# Designing a Three-Helix Binder for Death-on-Curing Protein

The target was death-on-curing protein from Ancylobacter, a family best known for the toxin half of a bacterial toxin–antitoxin pair.

Target sequence: MSEPRWISADFVIELNRRLVEISGEPFLLRDEGLLESALAVPQNRWHYDQVQDLPLLGLGLAIAIGKNHPFGQGNKRTAWAAMLAFFAVNRLALLDEDAVAHADMFIAVVTGELPAENLLAAMTIREE

The binder was a 77-residue minibinder with three helices.

Starting binder sequence: MDEIKEKIRNKFKKLFPTKGGSAKSTKIFFEILKLLAEYFREILKENDDDDDDDIDELLYAALKDFQEIAKEAKEEQ

This is the structural model for those sequences.
């Protein structure tokens, strides 16, 4: 399996900036190191643990951003959008008849109320 | 492409009257993120013959379009 394309820190920062501006919330990057650490999570799993399951790597990215909380506002929205962008640059689509159910599950995963495995099982991802 | 943008605009029109931070506003926002992902995929597909350096610029352009749509939808309220 060839190495997937990774989402850059600069892109995620711009993603958060625009998402919080849309909702009238202030932009703040609390700690760039927390963001860089979150971005490294799926890369390290690919490089060192030989994890090649892109849905798992993408969800791991979202969970790491959501839990590391690198921004002042919009961390969960940014995390989910970053995962979706990761899928898009790797020619994958999250097939989703119920985006609301995925949102509820992702929030629960970030808060520790739902195992990540349950959300992964609910995600249908197709190559395009 | 214009169909995805129109869907995004219509969802923003539903979002902006809702109370920020509510469960309803959050759910609508995640539906909008799904549409943003569709837009990412479409812009990448339409430019599939470009070199690697264009990927980031295409995504930035998509984000800029997304934000403009949100601004337009908000002004129509």
């Amino acid at each position: 399996m060839s190495e997937p394309r990774w989402i850059s820190a600069d892109f995620v920062i711009e993603l958060n900036r625009r998402l919080v501006e849309i909702s009238g919330e202030p932009f703040l990057l609390r700690d760039e190191g927390l963001l860089e650490s979150a971005l490294a999570v799926p890369q390290n799993r690919w490089h060192y643990d030989q994890v090649q399951d892109l849905p798992l790597l993408g969800l791991g990215l979202a969970i790491a951003i959501g839990k590391n909380h690198p921004f002042g506002q919009g961390n969960k929205r940014t995390a989910w959008a970053a995962m979706l962008a990761f899928f898009a640059v790797n020619r994958l689509a999250l097939l989703d008849e119920d985006a609301v159910a995925h949102a509820d599950m992702f929030i629960a995963v970030v808060t520790g109320e739902l195992p990540a495995e349950n959300l992964l099982a609910a995600m249908t991802i197709r190559e395009e | 492409m214009d169909e995805i943008k129109e869907k995004i605009r219509n969802k923003f029109k539903k979002l902006f009257p809702t109370k920020g931070g509510s469960a309803k506003s959050t759910k609508i926002f995640f539906e909008i993120l799904k549409l943003l992902a569709e837009y990412f995929r479409e812009i990448l597909k339409e430019n599939d013959d470009d070199d690697d350096d264009d990927i980031d610029e295409l995504l930035y352009a998509a984000l800029k379009d997304f934000q403009e749509i949100a601004k337009e939808a908000k002004e129509e309220q």

The site posed a mixed chemical problem. Its middle was greasy, lined by the target's F11, L19, I22, W80, L84, A85, A88 and V89. Around that lay charge of both signs: R5, R18, R77 and R91 on one hand, E14, E21, D96, D104 and E128 on the other. A binder had to bury apolar side chains without stranding polar ones, and to match charges at the rim. Every structure and outcome below is a model's computed opinion of the interface; nothing was measured at the bench.

Each mutant was compared with the baseline, the best design so far.

## 1. L33→Y, L59→T, Y60→F, L63→Q

In the baseline, L33 on helix 2 packed on the target's L19, R77, W80 and A81. On helix 3, L59 touched F11 and V89, Y60 touched F11 and E14, and L63 covered F11, E14, L15 and R18. With all four substitutions, predicted binding was greatly reduced, so the baseline stayed. Y33 lost W80, T59 lost V89, and Q63 kept only F11 and L15, while F60 held its contacts and added D10. Polar groups placed against a greasy surface probably contributed.

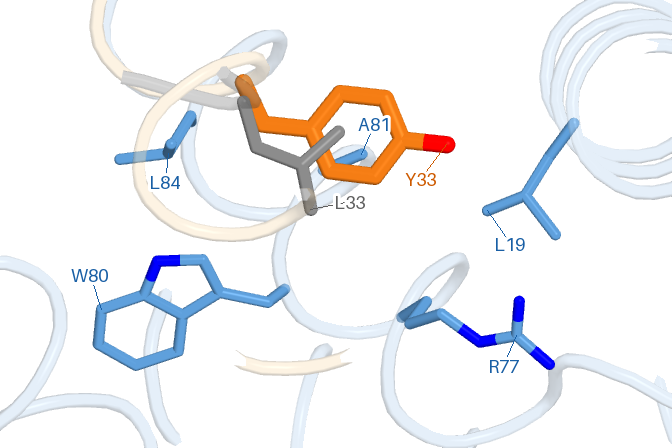
Close-up of L33→Y, with the old side chain in gray, the new one in orange and the target's L19, R77, W80, A81 and L84 in blue. Throughout, dashed lines are the polar contacts of just the one model drawn; some don't hold up in repeat predictions, and the text doesn't count them.

## 2. L33→K, A37→Y, L44→I, K71→I

L33 was again the leucine over L19, R77, W80 and A81. Further along helix 2, A37 packed on the target's L84 and L44 on A88 and V89; on helix 3, K71 only grazed E21. The mutant was far inferior by the score, and the baseline was kept. K33 retained W80 alone, and I71 touched nothing steadily. I44 kept both contacts, and Y37 gained A88, A93 and L94, its side chain hydrogen-bonding to the backbone of L92 and L94. A likely cost was the charged lysine in a leucine's apolar place, which the tyrosine's extra contacts did not offset.

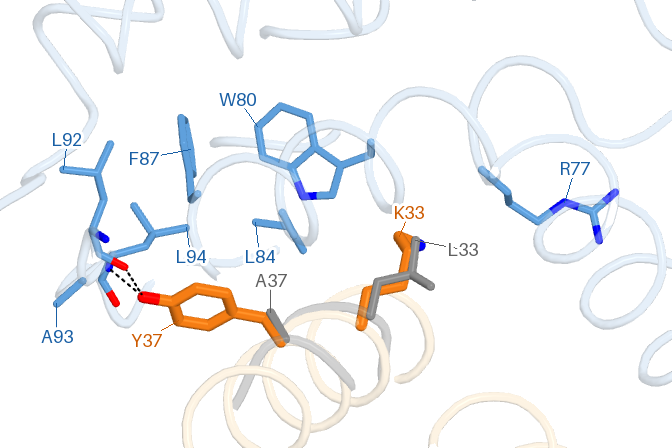
Close-up of L33→K and A37→Y beside the target's R77, W80, L84, F87, L92, A93 and L94.

## 3. K27→R, F30→W, E31→Q, Y60→F

On helix 2, K27 packed on the target's V100 and formed a salt bridge with D104, F30 packed on R77, W80, A103 and F106, and E31 touched V100. Y60 lay on F11 and E14. Predicted binding was essentially unchanged, so nothing was carried forward. R27 kept V100 but not the salt bridge, W30 kept all but R77, Q31 hardly met A99, and F60 added D10. Small gains and losses may have cancelled.

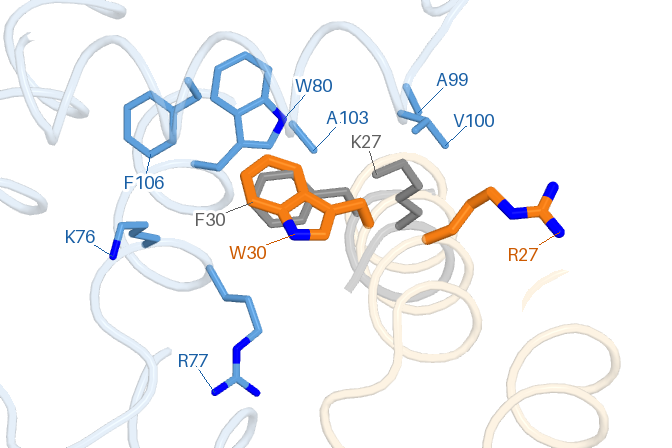
Close-up of F30→W and K27→R with the target's K76, R77, W80, A99, V100, A103 and F106.

## 4. F30→Y, L44→P, D52→Y, I55→L

F30 and L44 held the helix 2 contacts already described. At the start of helix 3, D52 formed a salt bridge with the target's R5, and I55 packed on the same arginine. These substitutions brought a large predicted loss, and the baseline stood. Y30 lost F106, P44 lost all steady contact, and L55 exchanged R5 for V89. Y52 packed on R5 and its side chain hydrogen-bonded to the backbone of W6, but the salt bridge was gone. Proline's smaller side chain, in leucine's place, may explain part of the damage.

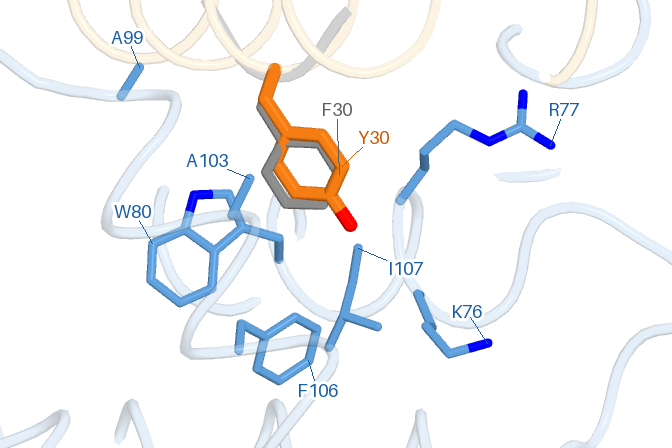
Close-up of F30→Y with the target's K76, R77, W80, A99, A103, F106 and I107.

## 5. K27→Q, F30→W, A37→G, Q67→E

K27 paired with the target's D104 and packed on V100, F30 sat among R77, W80, A103 and F106, and A37 touched L84. On helix 3, Q67 hydrogen-bonded to R18 and E21. The mutant was superior by the score and became the new baseline. Q27 kept V100 without the salt bridge; W30 gave up F106 but reached K76; G37 scarcely met L84. E67 formed a salt bridge with R18, despite lying near the like-charged E21. Tryptophan's larger aromatic surface and the new charge pair are plausible contributors, though neither was isolated.

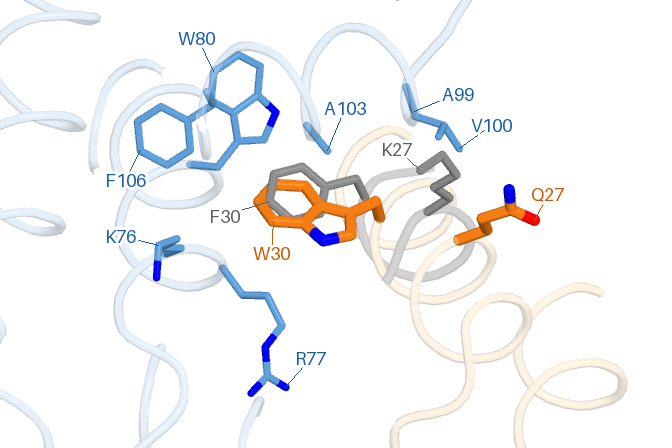
Close-up of F30→W and K27→Q with the target's K76, R77, W80, A99, V100, A103 and F106.

## 6. K34→G, K45→Q, D48→P, E67→L

In the new baseline, K34 on helix 2 packed on the target's D96 and A99. In the following loop, K45 and D48 formed salt bridges with E128 and R91, and E67 paired with R18. No real change was predicted, and the baseline remained. G34 made only marginal contact and P48 none, while Q45 kept a hydrogen bond to E128. L67 packed on R18, E21 and I22, greasy contact that may have made up for the lost charge pairs.

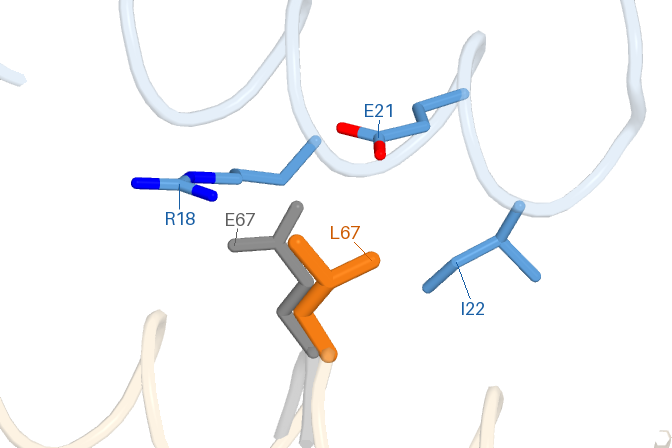
Close-up of E67→L with the target's R18, E21 and I22.

## 7. L44→M, D48→W, Y60→Q, F66→W

L44 packed on the target's A88 and V89, D48 paired with R91, and F66 on helix 3 packed on L19 and I22. Y60 lay on F11 and E14, its side chain hydrogen-bonding to the backbone of F11. By the score the mutant was level with the baseline, which was retained. M44 kept both contacts, W48 packed on R91 instead of pairing with it, and Q60 held only E14. W66 added R18, and this larger aromatic surface may have balanced the loss at 60.

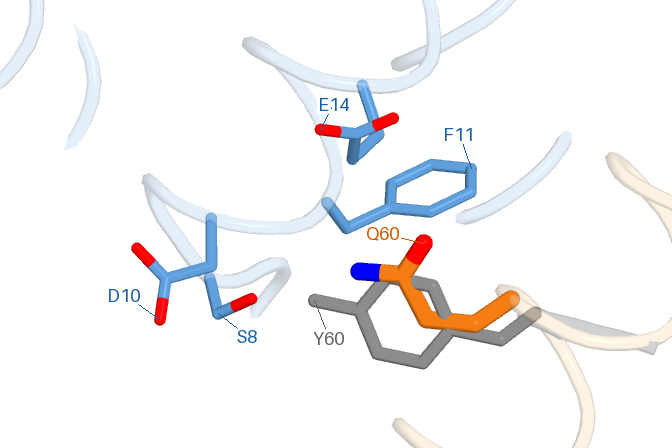
Close-up of Y60→Q with the target's S8, D10, F11 and E14.

## 8. F12→Y, G37→V, I55→Y, E67→Q

F12 on helix 1 packed on the target's I22, and G37 was barely in reach of L84. I55 touched R5 and V89, and E67 paired with R18. Together these substitutions were expected to hurt badly, and the baseline was unchanged. Y12 kept I22 and V37 gained L84, but Y55 lost V89 and Q67 lost the salt bridge. Nearby, the binder's F16 left I22 and L59 left V89. Lost apolar contact is a likely factor, but the edits cannot be separated.

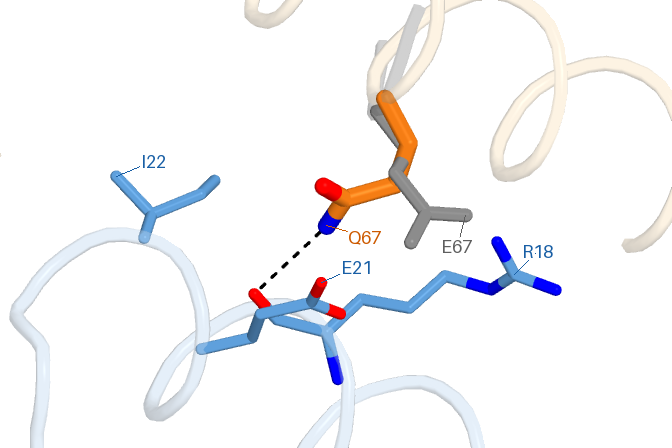
Close-up of E67→Q with the target's R18, E21 and I22.

## 9. F12→L, F40→M, L44→I, D48→E

F12 packed on the target's I22, F40 in the middle of helix 2 on F11 and A85, and L44 on A88 and V89, while D48 paired with R91. Predicted binding held steady, giving no reason to replace the baseline. L12, I44 and E48 kept their predecessors' contacts, and M40 exchanged F11 for L84. The probable reason is that like replaced like: greasy for greasy, acid for acid.

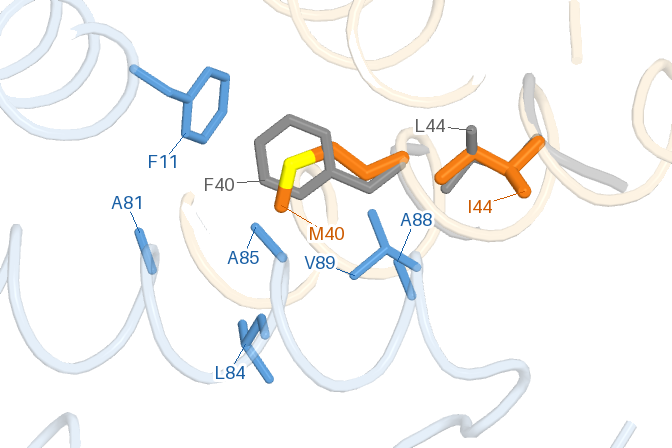
Close-up of F40→M and L44→I with the target's F11, A81, L84, A85, A88 and V89.

## 10. Q27→R, E31→Q, D48→E, E67→Q

Q27 packed on the target's V100, E31 skimmed A99 and V100, and D48 and E67 formed salt bridges with R91 and R18. The score barely moved, and the baseline was kept. R27 and Q31 touched what their predecessors had, while E48 hardly reached R91. Q67 hydrogen-bonded to both R18 and E21; a neutral amide can partner either charge, which may have made up for the lost salt bridge.

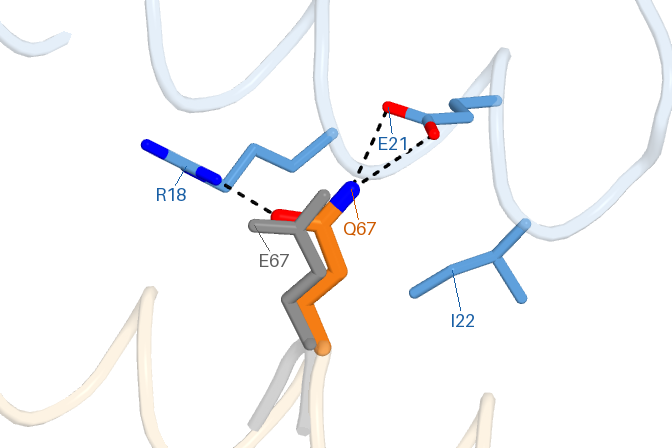
Close-up of E67→Q in another mutant, with the target's R18, E21 and I22.

## 11. F40→Y, D48→E, Y60→L, K64→W

F40 packed on the target's F11 and A85, D48 paired with R91, Y60 combined packing on F11 and E14 with its hydrogen bond to the F11 backbone, and K64 on helix 3 just brushed R18. Neither gain nor loss was predicted, so the baseline stood. Y40 added L84 and a side-chain hydrogen bond to the backbone of A81. L60 kept its packing but not its hydrogen bond, E48 lost R91, and W64 still only brushed R18. The bond gained at 40 may have offset the one lost at 60.

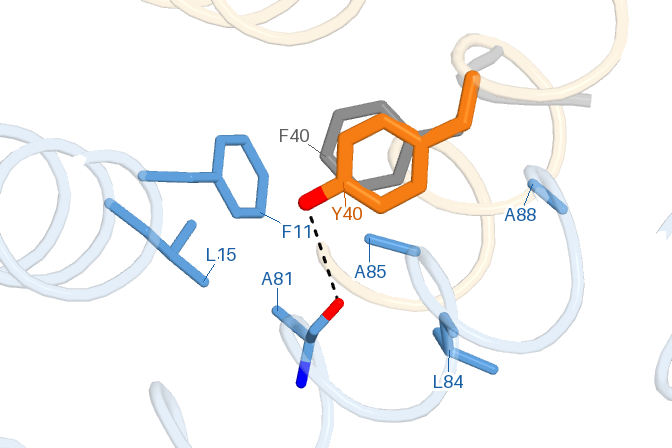
Close-up of F40→Y with the target's F11, L15, A81, L84, A85 and A88.

## 12. F40→W, I55→G, L63→F, F66→L

F40 lay on the target's F11 and A85, I55 on R5 and V89, L63 on F11, E14, L15 and R18, and F66 on L19 and I22. The mutant was far inferior by the score and was not carried forward. W40 widened its reach to L15, A81 and L84, and F63 kept all four contacts. But G55 and L66 had no steady contact, and the binder's F16 and A70 both left I22. Greasy contact lost on helix 3 probably outweighed that gained at 40.

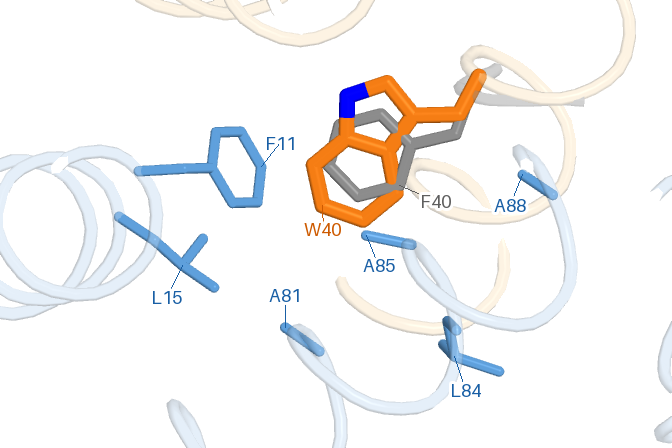
Close-up of F40→W with the target's F11, L15, A81, L84, A85 and A88.

## 13. F12→H, E31→P, F40→L, R41→K

F12 packed on the target's I22, E31 skimmed A99 and V100, and F40 covered F11 and A85. R41, beside it, packed on A88 and A93 and formed a salt bridge with E128. A large loss was predicted, leaving the baseline in place. H12 and P31 made only slight contact, L40 lost F11, and K41 kept A93 but neither A88 nor the salt bridge. Weaker apolar packing and a missing charge pair both fit the result.

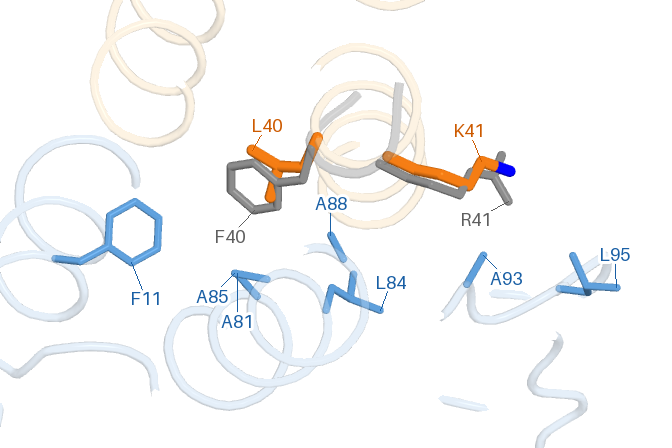
Close-up of R41→K and F40→L with the target's F11, A81, L84, A85, A88, A93 and L95.

## 14. L15→Y, K45→Q, D50→K, D54→T

The binder's own L15 on helix 1 had no steady contact, nor did D50 or D54, which belonged to a run of seven aspartates. K45 paired with the target's E128. This mutant brought a predicted gain and became the baseline. Y15 came just within reach of I22 and S23, while Q45 and T54 touched nothing steadily. The backbones of K50 and D48 hydrogen-bonded to R5, and D48 packed on R91. Contacts explain little here; less repulsion among the crowded acids is one possibility.

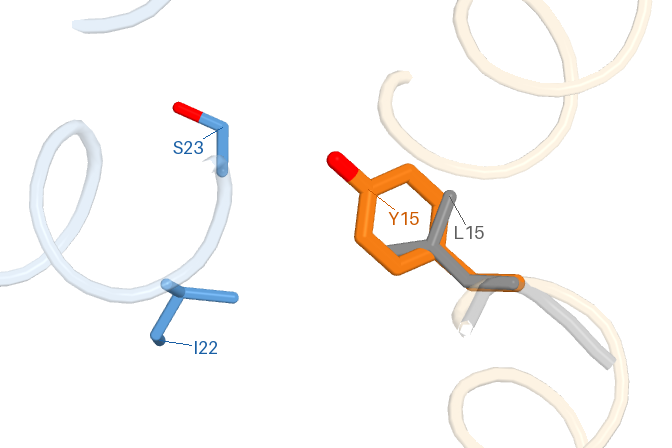
Close-up of L15→Y with the target's I22 and S23.

## 15. T18→D, W30→F, L58→A, Y60→F

W30 packed on the target's K76, R77, W80 and A103, and Y60 on F11 and E14 with its hydrogen bond to the F11 backbone. T18 and L58 had no steady contact. Predicted binding was reduced, so the substitutions were dropped. F30 lost K76, and F60 gained D10 but lost the hydrogen bond, as phenylalanine has no hydroxyl. D18 and A58 stayed out of contact, and D48 lost its backbone bond to R5.

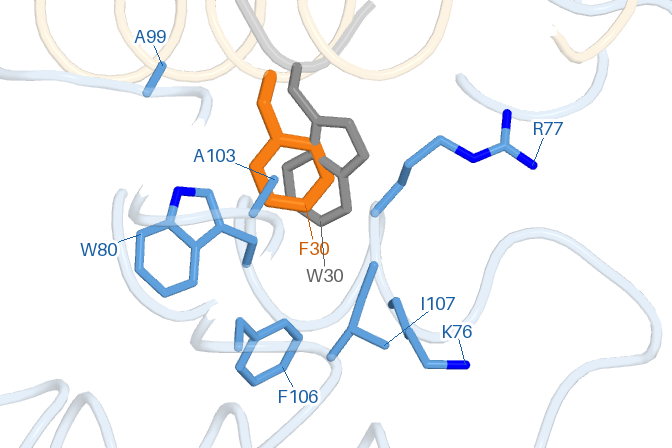
Close-up of W30→F with the target's K76, R77, W80, A99, A103, F106 and I107.

## 16. W30→F, G37→A, T54→D, E67→Q

W30 held the same four target residues, G37 was at the edge of L84, T54 was free of contact, and E67 paired with R18. The mutant was inferior by the score, and the baseline persisted. F30 exchanged K76 for F106, A37 packed on L84, and D54 touched nothing. Q67 hydrogen-bonded to R18 and E21 and packed on I22. R41 lost its side-chain hydrogen bond to the backbone of A88. With contacts both won and lost, the cause is unclear, though a smaller aromatic at 30 may have mattered.

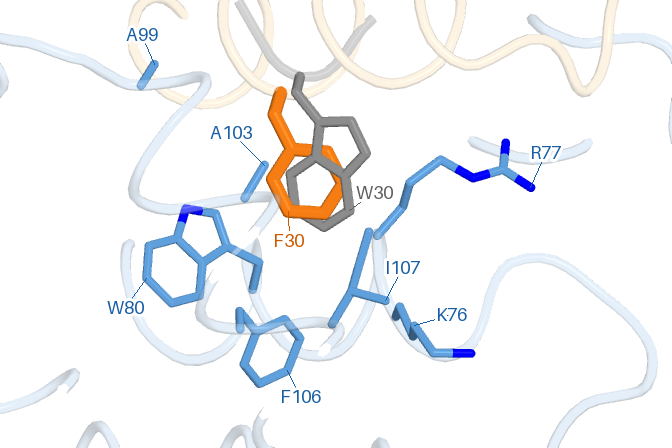
Close-up of W30→F in a second mutant, with the target's K76, R77, W80, A99, A103, F106 and I107.

## 17. Q27→R, F40→M, A61→K, E67→Q

Q27 packed on the target's V100, F40 on F11 and A85, and E67 paired with R18; A61 on helix 3 had no steady contact. The prediction was again unchanged, and the baseline was kept. R27 held V100, M40 took L84 in place of F11, and K61 touched nothing. Q67 still packed on R18 but now hydrogen-bonded to E21. Methionine is also greasy, which probably helped position 40 tolerate the exchange.

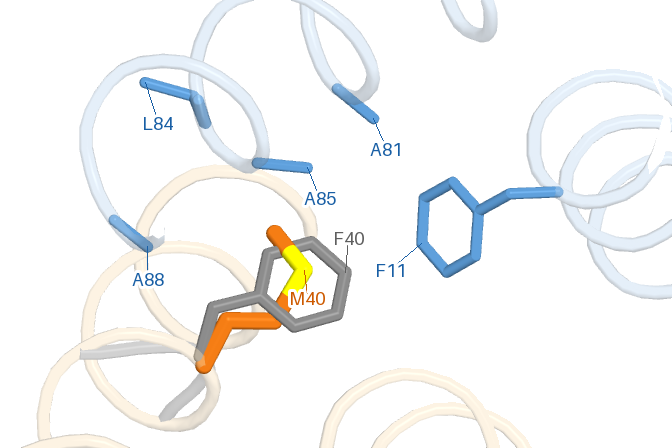
Close-up of F40→M with the target's F11, A81, L84, A85 and A88.

## The final design

The best design overall was the mutant from section 14, built on the one from section 5. It was predicted to be superior to the start, with a confidently modelled interface; whether it truly binds is unknown.

Final binder sequence: MDEIKEKIRNKFKKYFPTKGGSAKSTQIFWEILKLLGEYFREILQENDDKDDDTIDELLYAALKDFEEIAKEAKEEQ

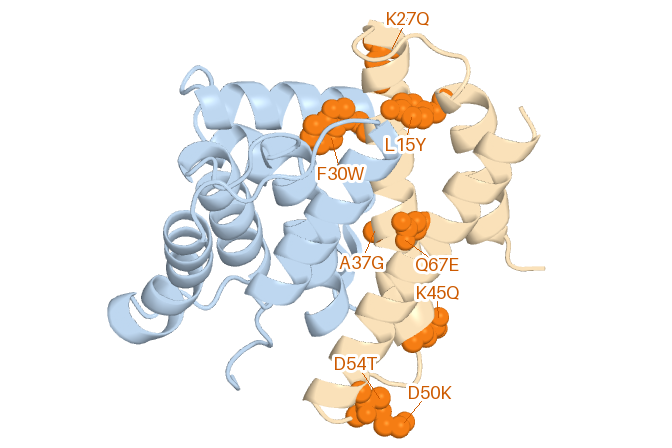
The whole final complex, with the target in pale blue, the binder in pale orange and the side chains that differ from the start as orange spheres.

## What this target wants from a binder

The predictions favor a greasy core on helices 2 and 3. Positions 33, 44, 55, 59, 63 and 66 faced the target's apolar surface. Polar replacements at 33, 59 and 63, proline at 44 and glycine at 55 appeared only in mutants with large predicted losses, though always in company. Isoleucine or methionine at 44 and tryptophan at 66 could be tolerated. Position 40 accepted methionine or tyrosine; position 12 accepted leucine.

Position 30 seems to suit a large aromatic against K76, R77 and W80. Tryptophan came in with one gain, and both returns to phenylalanine accompanied losses, yet it was also present in a mutant that gained nothing. At 37, glycine is the safer choice: tyrosine, valine and alanine all came with losses, none isolated.

At the rim, R41 offers E128 an opposite charge, and its one replacement, lysine, came in a poor mutant. E67 suits R18, but glutamine or leucine could serve as well. Position 48 was forgiving, as was 27, where the salt bridge to D104 proved dispensable. Thinning the run of aspartates coincided with a gain.

What to avoid, then, is polarity in the greasy center, lost apolar contact on helix 3, and the assumption that more contacts mean a better score: several mutants gained some and were still predicted to be worse.